Editing a nanobody against a Blastococcus protein

The target is an unannotated protein from a Blastococcus species, or possibly one domain of that protein.

Target sequence: MTEAKEQTSVLLNEWSGKLPVFTPSAVDASIGIFGTGSSVIESLKEFISSIPEHGYIAIMAYLDRADDGAITELRKILAHKTKRPVTFGWGPRFLHSTGQFHKGGQRNGAFLQITGACTIDFEIPGKNFGFETLLMAQALGDGRALESRSYPLLRLHLNDREHGIGELLEAARQL

Starting nanobody, numbered sequentially rather than by an antibody scheme: DVQLVESGGGLVQPGGSLRLSCAASESLSNIYTIAWYRQGPGEQRELVAVISRSGRTRYADSVKGRFTISRDNAKNMVYLLMSNLRPEDTAVYYCNRNGFPPWGQGTQVTVSS

Predicted starting complex, target first:
């Protein structure tokens, strides 16, 4: 995804190395929602209704695989509830290799991005931005690339990763 | 890099109407969700209305029944039709990619007798 990498650079320049304040369209407990739904379960229902015929769900977790591993259960829950194929990947650069394989084919993906707040934005040597800022720019860059190809996209931001993961899993179980 | 430019604000009397416009510098078909936000004096920016690419909408409770968001992808425009305006609707209105910076200059709406 050359577009995703390019959009990441554009975003980092626009932010001047600092993560800006985002304004979600709704907040449900620990989760910020970027979409038309007013709750996580409503947003998931809307997202599921947007899956193309013969389509699949791709979960893109821009989280810490060491600390946030519980989120991987979301794949199984959504596969059971939707009867659709569901993939799961850790960001960043999730779309780089997958996008190359699917650009020329019959790709009917719907994409669920999960981002989360960090307690510390560790510095990156030689850069004017930290790891959290970079990760968020990569997530939004991926989102812009998906939008440019008209893929359905829902982004959920965990303001508290521990509680937000539990809340997201519980909402998915009630689908 | 899509730029969203707001226009159509102005001074109106209570009960009046305005239509705000949001012009996109590139195709709207590349933007899944667009929203109008507003910010009154000394207040936080708040959602007014949101519209998805498929036309699904949601409104803040304070504007339901009075405001209508719409999008015209052929013209690269998003609109906010505001009816039965109240002094409480006075704010700078912003059109945005669902809460993501950068924010535009906004367009001022003032409702005053």
């Amino acid at each position: 995804m050359t577009e995703a990498k390019e959009q990441t650079s554009v975003l980092l320049n626009e932010w001047s190395g600092k993560l800006p304040v985002f304004t979600p369209s709704a907040v449900d407990a620990s989760i910020g929602i970027f979409g038309t739904g007013s709750s996580v379960i409503e947003s998931l229902k809307e997202f599921i209704s947007s899956i193309p015929e013969h389509g699949y769900i791709a979960i893109m977790a821009y989280l810490d695989r060491a600390d946030d591993g519980a989120i991987t259960e979301l794949r199984k829950i959504l596969a059971h509830k939707t009867k659709r194929p569901v993939t799961f990947g850790w960001g960043p650069r999730f779309l780089h290799s997958t996008g190359q394989f699917h650009k020329g084919g019959q790709r009917n993906g719907a994409f669920l991005q999960i981002t989360g707040a960090c307690t510390i934005d560790f510095e990156i040597p030689g850069k004017n931005f930290g790891f959290e800022t970079l990760l968020m720019a990569q997530a939004l860059g991926d989102g812009r690339a998906l939008e440019s190809r008209s893929y359905p996209l829902l982004r959920l931001h965990l303001n508290d990763r521990e509680h937000g993961i539990g809340e997201l899993l519980e909402a998915a179980r009630q689908l | 890099d899509v730029q969203l430019v707001e226009s159509g604000g102005g001074l109106v009397q209570p009960g009046g109407s305005l239509r705000l416009s949001c012009a996109a510098s590139e195709s709207l078909s590349n933007i899944y969700t667009i929203a109008w936000y507003r910010q009154g004096p000394g207040e936080q920016r708040e959602l007014v209305a949101v519209i998805s690419r498929s036309g699904r909408t949601r409104y803040a409770d304070s504007v339901k029944g009075r405001f209508t968001i719409s999008r015209d992808n052929a013209k690269n425009m998003v609109y906010l039709l505001m009816s039965n305006l109240r002094p409480e609707d006075t704010a700078v209105y912003y059109c945005n990619r669902n809460g993501f910076p950068p924010w535009g200059q906004g367009t001022q709406v003032t409702v005053s007798s």

All structures and binding effects described here are computed predictions, not measurements.

Q: G99V adds a branched side chain to the binder's CDR3 loop. The starting design has no reliable pose, so Gly99's partners are unknown. Keep, cut, or indifferent?

A: Cut; predicted binding worsens. The mutant cannot be placed reliably either, so contacts offer no explanation.

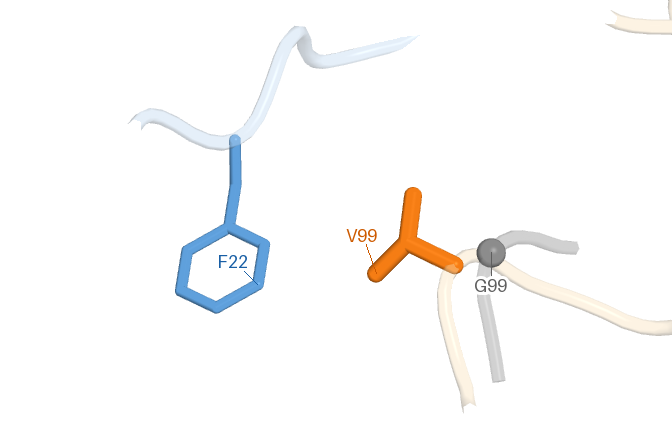
G99V near target Phe22, with the old binder laid onto the new pose (old side chain gray, new one orange, target blue). Dashes in these pictures mark polar contacts in a single prediction; only those that persist from model to model count as bonds in the text.

Q: P101A replaces a rigid CDR3 proline whose partners are also unknown. Does it strengthen, weaken or preserve binding?

A: Weakens, by this estimate. The pose stays uncertain, as does the cause.

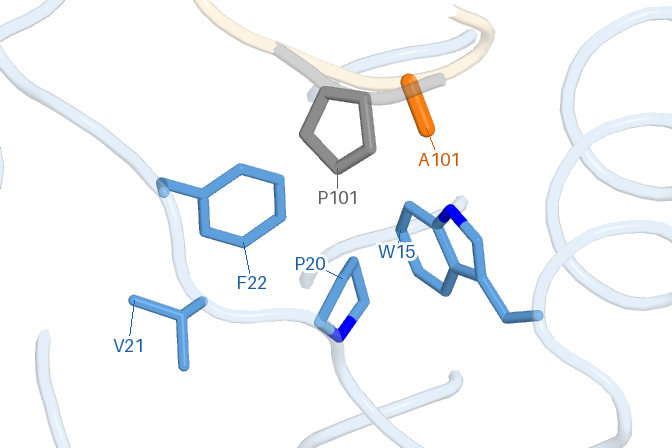
P101A with target Trp15, Pro20, Val21 and Phe22.

Q: T33F puts an aromatic ring in CDR1, where Thr33 has no established contacts. Is it deleterious to binding?

A: No; it is predicted to be advantageous, and this mutant becomes the baseline for further edits. A credible pose emerges, with binder Phe33 against target Phe34 and Gly35. The ring probably covers this patch better than a small, polar threonine can.

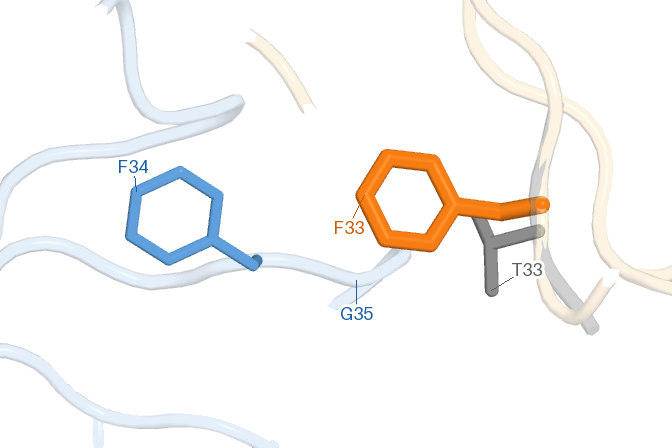
T33F with target Phe34 and Gly35.

Q: What is your call on Y32F/R56S/F100L? Binder Tyr32 hydrogen-bonds to the backbone of target Leu146, Glu147 and Tyr151. In CDR2, Arg56 forms a salt bridge with target Glu46, while CDR3's Phe100 lies against target Trp15, Phe22, Phe34, Met136 and Leu140.

A: Indifferent; predicted binding is about flat, and the baseline stays. Lacking a hydroxyl, Phe32 retains only its backbone hydrogen bond to target Glu147 and packing against Leu153. Ser56 loses the salt bridge, and Leu100 touches target Phe22, Phe34 and Leu140. A new hydrogen bond from binder Asn98 to target Glu147 may help offset the losses.

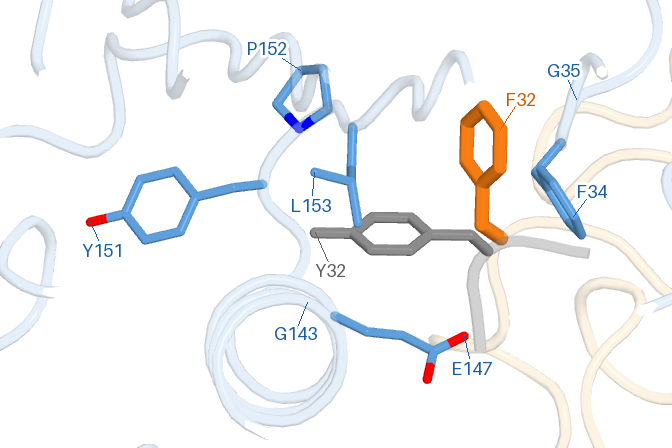
Y32F with target Glu147, Tyr151, Pro152 and Leu153.

Q: How does G99Q/F100L/P101V affect binding? On either side of binder Phe100 and its hydrophobic patch, Gly99 bonds backbone to backbone with target Thr23, and Pro101 rests on target Pro20.

A: It weakens greatly, by this estimate, and no reliable pose remains. Replacing both glycine and proline may reshape CDR3, though no single edit can be blamed.

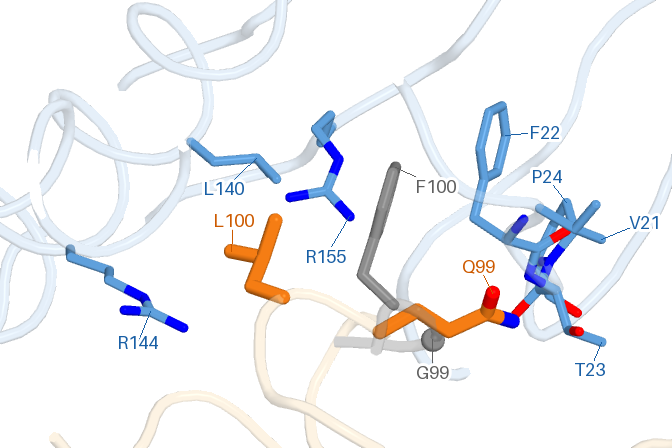
F100L and G99Q laid onto the baseline pose, near target Phe22, Thr23 and Leu140.

Q: Is Y32Q/V50Q/R58Y deleterious? Binder Tyr32 bonds to the target backbone around Glu147, Val50 touches target Thr36, and Arg58 hydrogen-bonds to the backbone of target Ser25 and Thr36.

A: Yes, severely so in the prediction. The binder no longer has a clear placement, perhaps because CDR1 and CDR2 contacts are disturbed together.

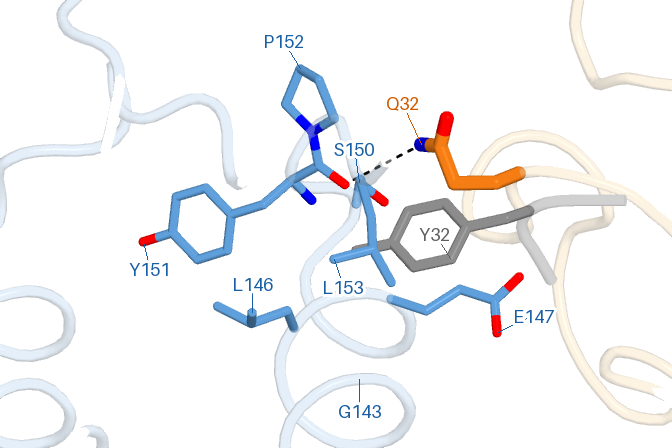
Y32Q with target Leu146, Glu147 and Tyr151.

Q: P101R trades the proline resting on target Pro20 for a long, positive side chain. Keep, cut, or indifferent?

A: Cut; predicted binding worsens sharply, and the pose becomes uncertain. The loop may need proline's rigidity and compact shape.

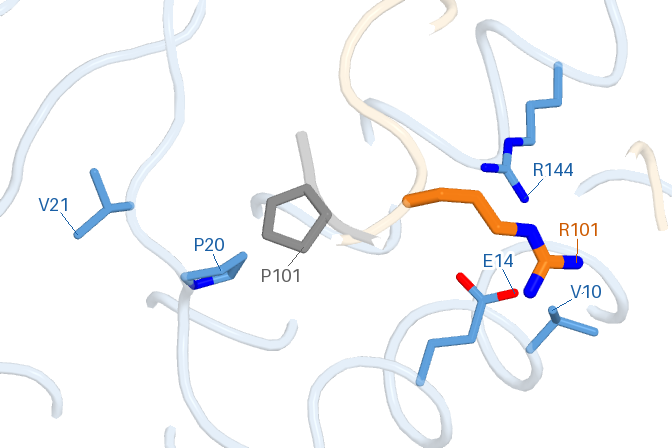
P101R laid onto the baseline pose, near target Glu14, Pro20 and Arg144.

Q: R58L replaces the arginine that bonds to target Ser25 and Thr36 and leans on Ser38. What is your best estimate for binding?

A: Much weaker, as modelled, with no dependable pose. Leucine's side chain cannot donate hydrogen bonds to backbone carbonyls, which suggests that these bonds help anchor CDR2.

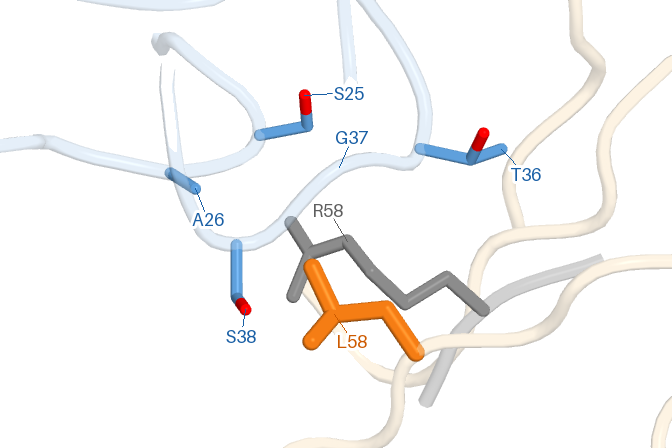
R58L with target Ser25, Thr36, Gly37 and Ser38.

Q: Is F100L alone deleterious? It removes the ring that touches target Trp15, Phe22, Phe34, Met136 and Leu140.

A: No; it is computed to be advantageous and joins T33F in the baseline. Leu100 contacts just target Phe22 and Leu140, but other binder residues adjust: Phe33 reaches target Ser25, Pro101 meets target Phe22, and Asn98 trades a bond to target Arg155 for one to Glu147. Leucine may let the surrounding loops settle better.

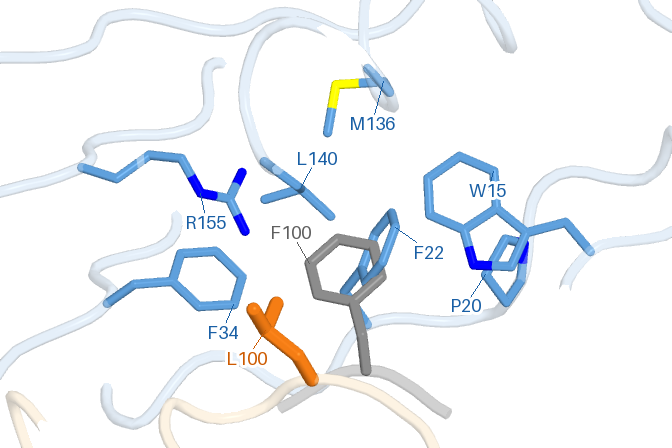
F100L with target Trp15, Phe22, Phe34, Met136 and Leu140.

Q: Would you keep or cut Y32S/R56I/N98Q? Binder Tyr32 bonds to the target backbone and lies along target Tyr151 to Leu153, Arg56 pairs with target Glu46, and Asn98 bonds to target Glu147.

A: Keep; predicted binding improves, and all three edits enter the baseline. Ser32 hydrogen-bonds to target Glu147 through both side chain and backbone, while Ile56 and Gln98 only graze the target. Binder Ser29, Asn30 and Arg53 gain contacts with target Ser150, Ser148 and Tyr151, respectively. The loops may fit this stretch more closely, but the edits' contributions cannot be separated.

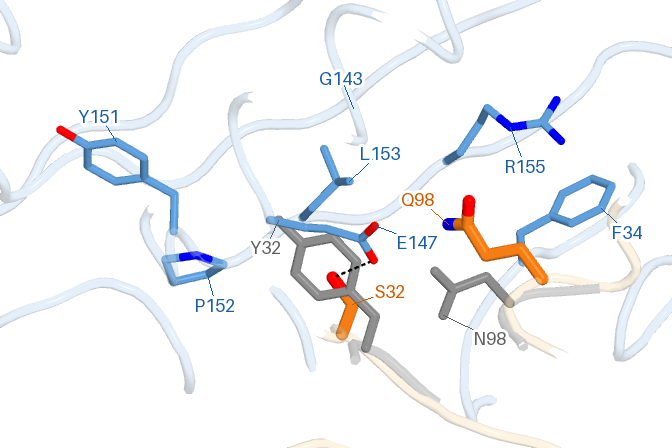
Y32S and N98Q with target Phe34, Glu147, Tyr151 and Arg155.

Q: G99D adds an acidic side chain where the binder's backbone pairs with target Thr23. Does it strengthen, weaken or preserve binding?

A: Weakens greatly, by this estimate. Asp99 touches target Phe22, but the Thr23 bond disappears, along with some CDR1 and CDR2 contacts. A charge is a poor match for that nonpolar ring, and since valine also fares worse than glycine, the loop may have little room for any side chain here.

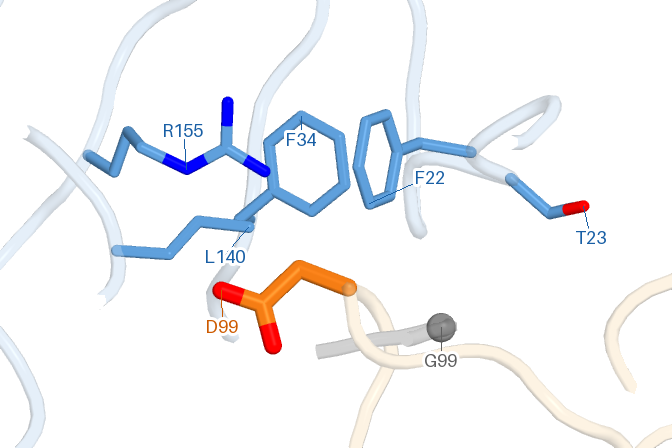
G99D with target Phe22, Thr23 and Phe34.

Q: Is P101N, which puts a polar amide in place of the ring touching target Pro20, deleterious?

A: Yes, the prediction is unfavorable. Asn101 merely brushes target Trp15 and Pro20, so it probably cannot reproduce proline's snug nonpolar fit.

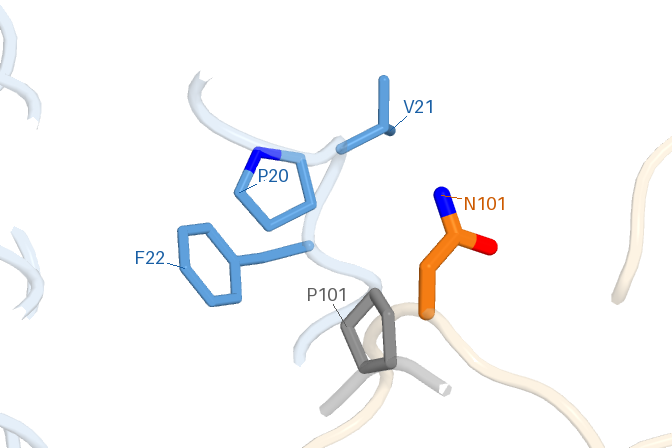
P101N with target Pro20, Val21 and Phe22.

Q: R58K retains the charge of Arg58, which now bonds to the backbone of target Ser25, Thr36 and Gly37. Keep, cut, or indifferent?

A: Cut; modelled binding worsens. Lys58 still lies along target Thr36 to Ser38, but bonds only to Ser25. Arginine's broad guanidinium group seems to bridge backbone oxygens that lysine's amine cannot span.

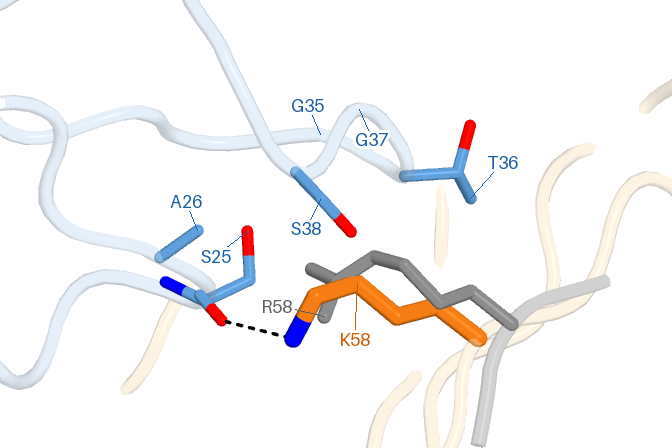
R58K with target Ser25, Thr36, Gly37 and Ser38.

Q: L100Y enlarges a leucine that, in this baseline, sits against target Trp15 and Phe22. Is binding strengthened, weakened or preserved?

A: Roughly preserved, by this estimate, so leucine stays. Tyr100 adds packing with target Leu11 and Leu140 and a hydrogen bond to Arg144. Binder Gln98 gains a bond to target Glu147, while binder Trp103 loses touch with target Thr23. The cost of accommodating the ring may cancel the gains.

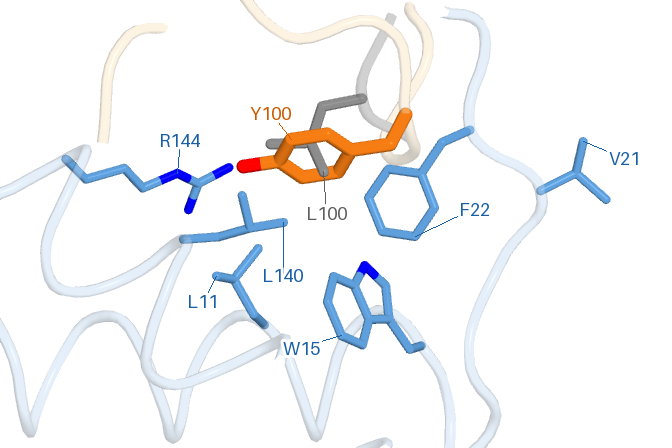
L100Y with target Leu11, Trp15, Phe22, Leu140 and Arg144.

Q: F33D swaps the ring covering target Phe34 and Gly35 for a short acid. Is that deleterious?

A: Yes, it is predicted to be. Asp33 makes only glancing contact there. Together with the original threonine, this suggests that the patch prefers a large hydrophobic partner to a small polar one.

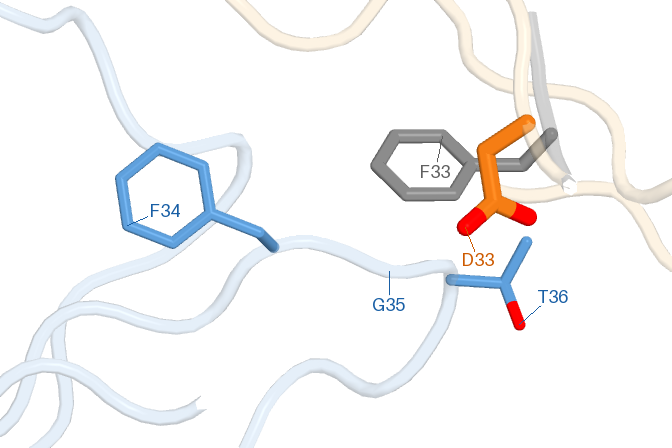
F33D with target Phe34, Gly35 and Thr36.

Q: P101D brings a negative charge to the position resting on target Pro20. What is your call?

A: Cut; computed binding worsens. Asp101 hardly reaches target Pro20. Alanine, arginine and asparagine also lose ground, so the missing proline ring is a likelier cause than any particular charge.

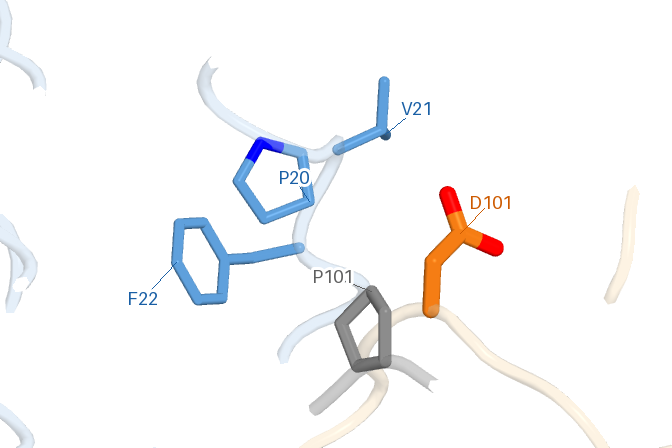
P101D with target Pro20, Val21 and Phe22.

Q: R53Y replaces a CDR2 arginine that hydrogen-bonds to the backbone of target Ser150 and Tyr151. What do you expect for binding?

A: It weakens, by this estimate. Tyr53 loses those bonds and only skims target Pro152. Its stiff ring probably cannot present a donor where flexible arginine does.

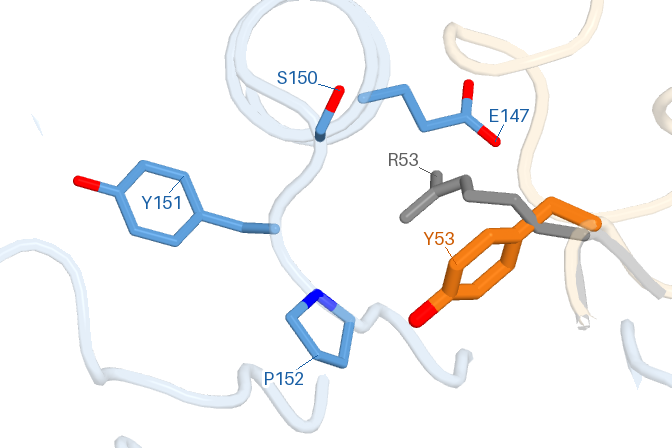
R53Y with target Ser150, Tyr151 and Pro152.

The best design overall carries Y32S/T33F/R56I/N98Q/F100L. It is predicted to bind far better than the start, with moderate confidence in the modelled interface.

Final sequence: DVQLVESGGGLVQPGGSLRLSCAASESLSNISFIAWYRQGPGEQRELVAVISRSGITRYADSVKGRFTISRDNAKNMVYLLMSNLRPEDTAVYYCNRQGLPPWGQGTQVTVSS

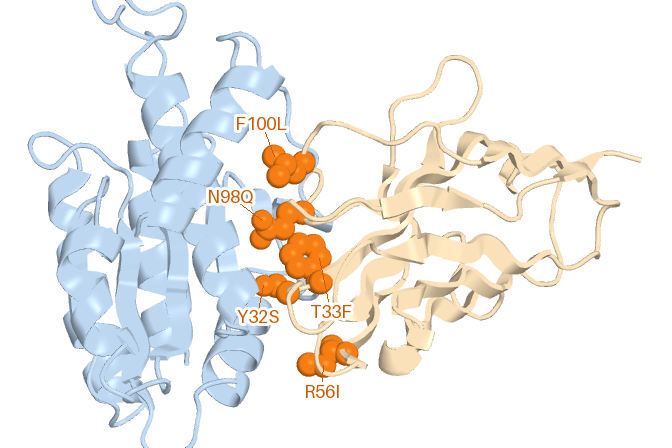
The final complex, with the target pale blue, the binder pale orange and side chains that differ from the start as orange spheres.

The predictions favor a binder that combines hydrophobic packing with hydrogen bonds to the target's backbone. For packing, they favor binder Phe33 over target Phe34 and Gly35, Leu100 against target Trp15 and Phe22 (tyrosine does about as well), and Pro101 on target Pro20. For backbone bonds, they favor binder Gly99 beside target Thr23, Arg58 at target Ser25, Thr36 and Gly37, and Arg53 at target Ser150 and Tyr151. Binder Ser32 suits target Glu147, though its benefit appears only alongside Ile56 and Gln98, a combination that does without the salt bridge to target Glu46.

The same predictions argue against replacing the binder's Gly99 or Pro101, putting a small polar residue at position 33, or giving up the arginines at 53 and 58, where even lysine at 58 falls short.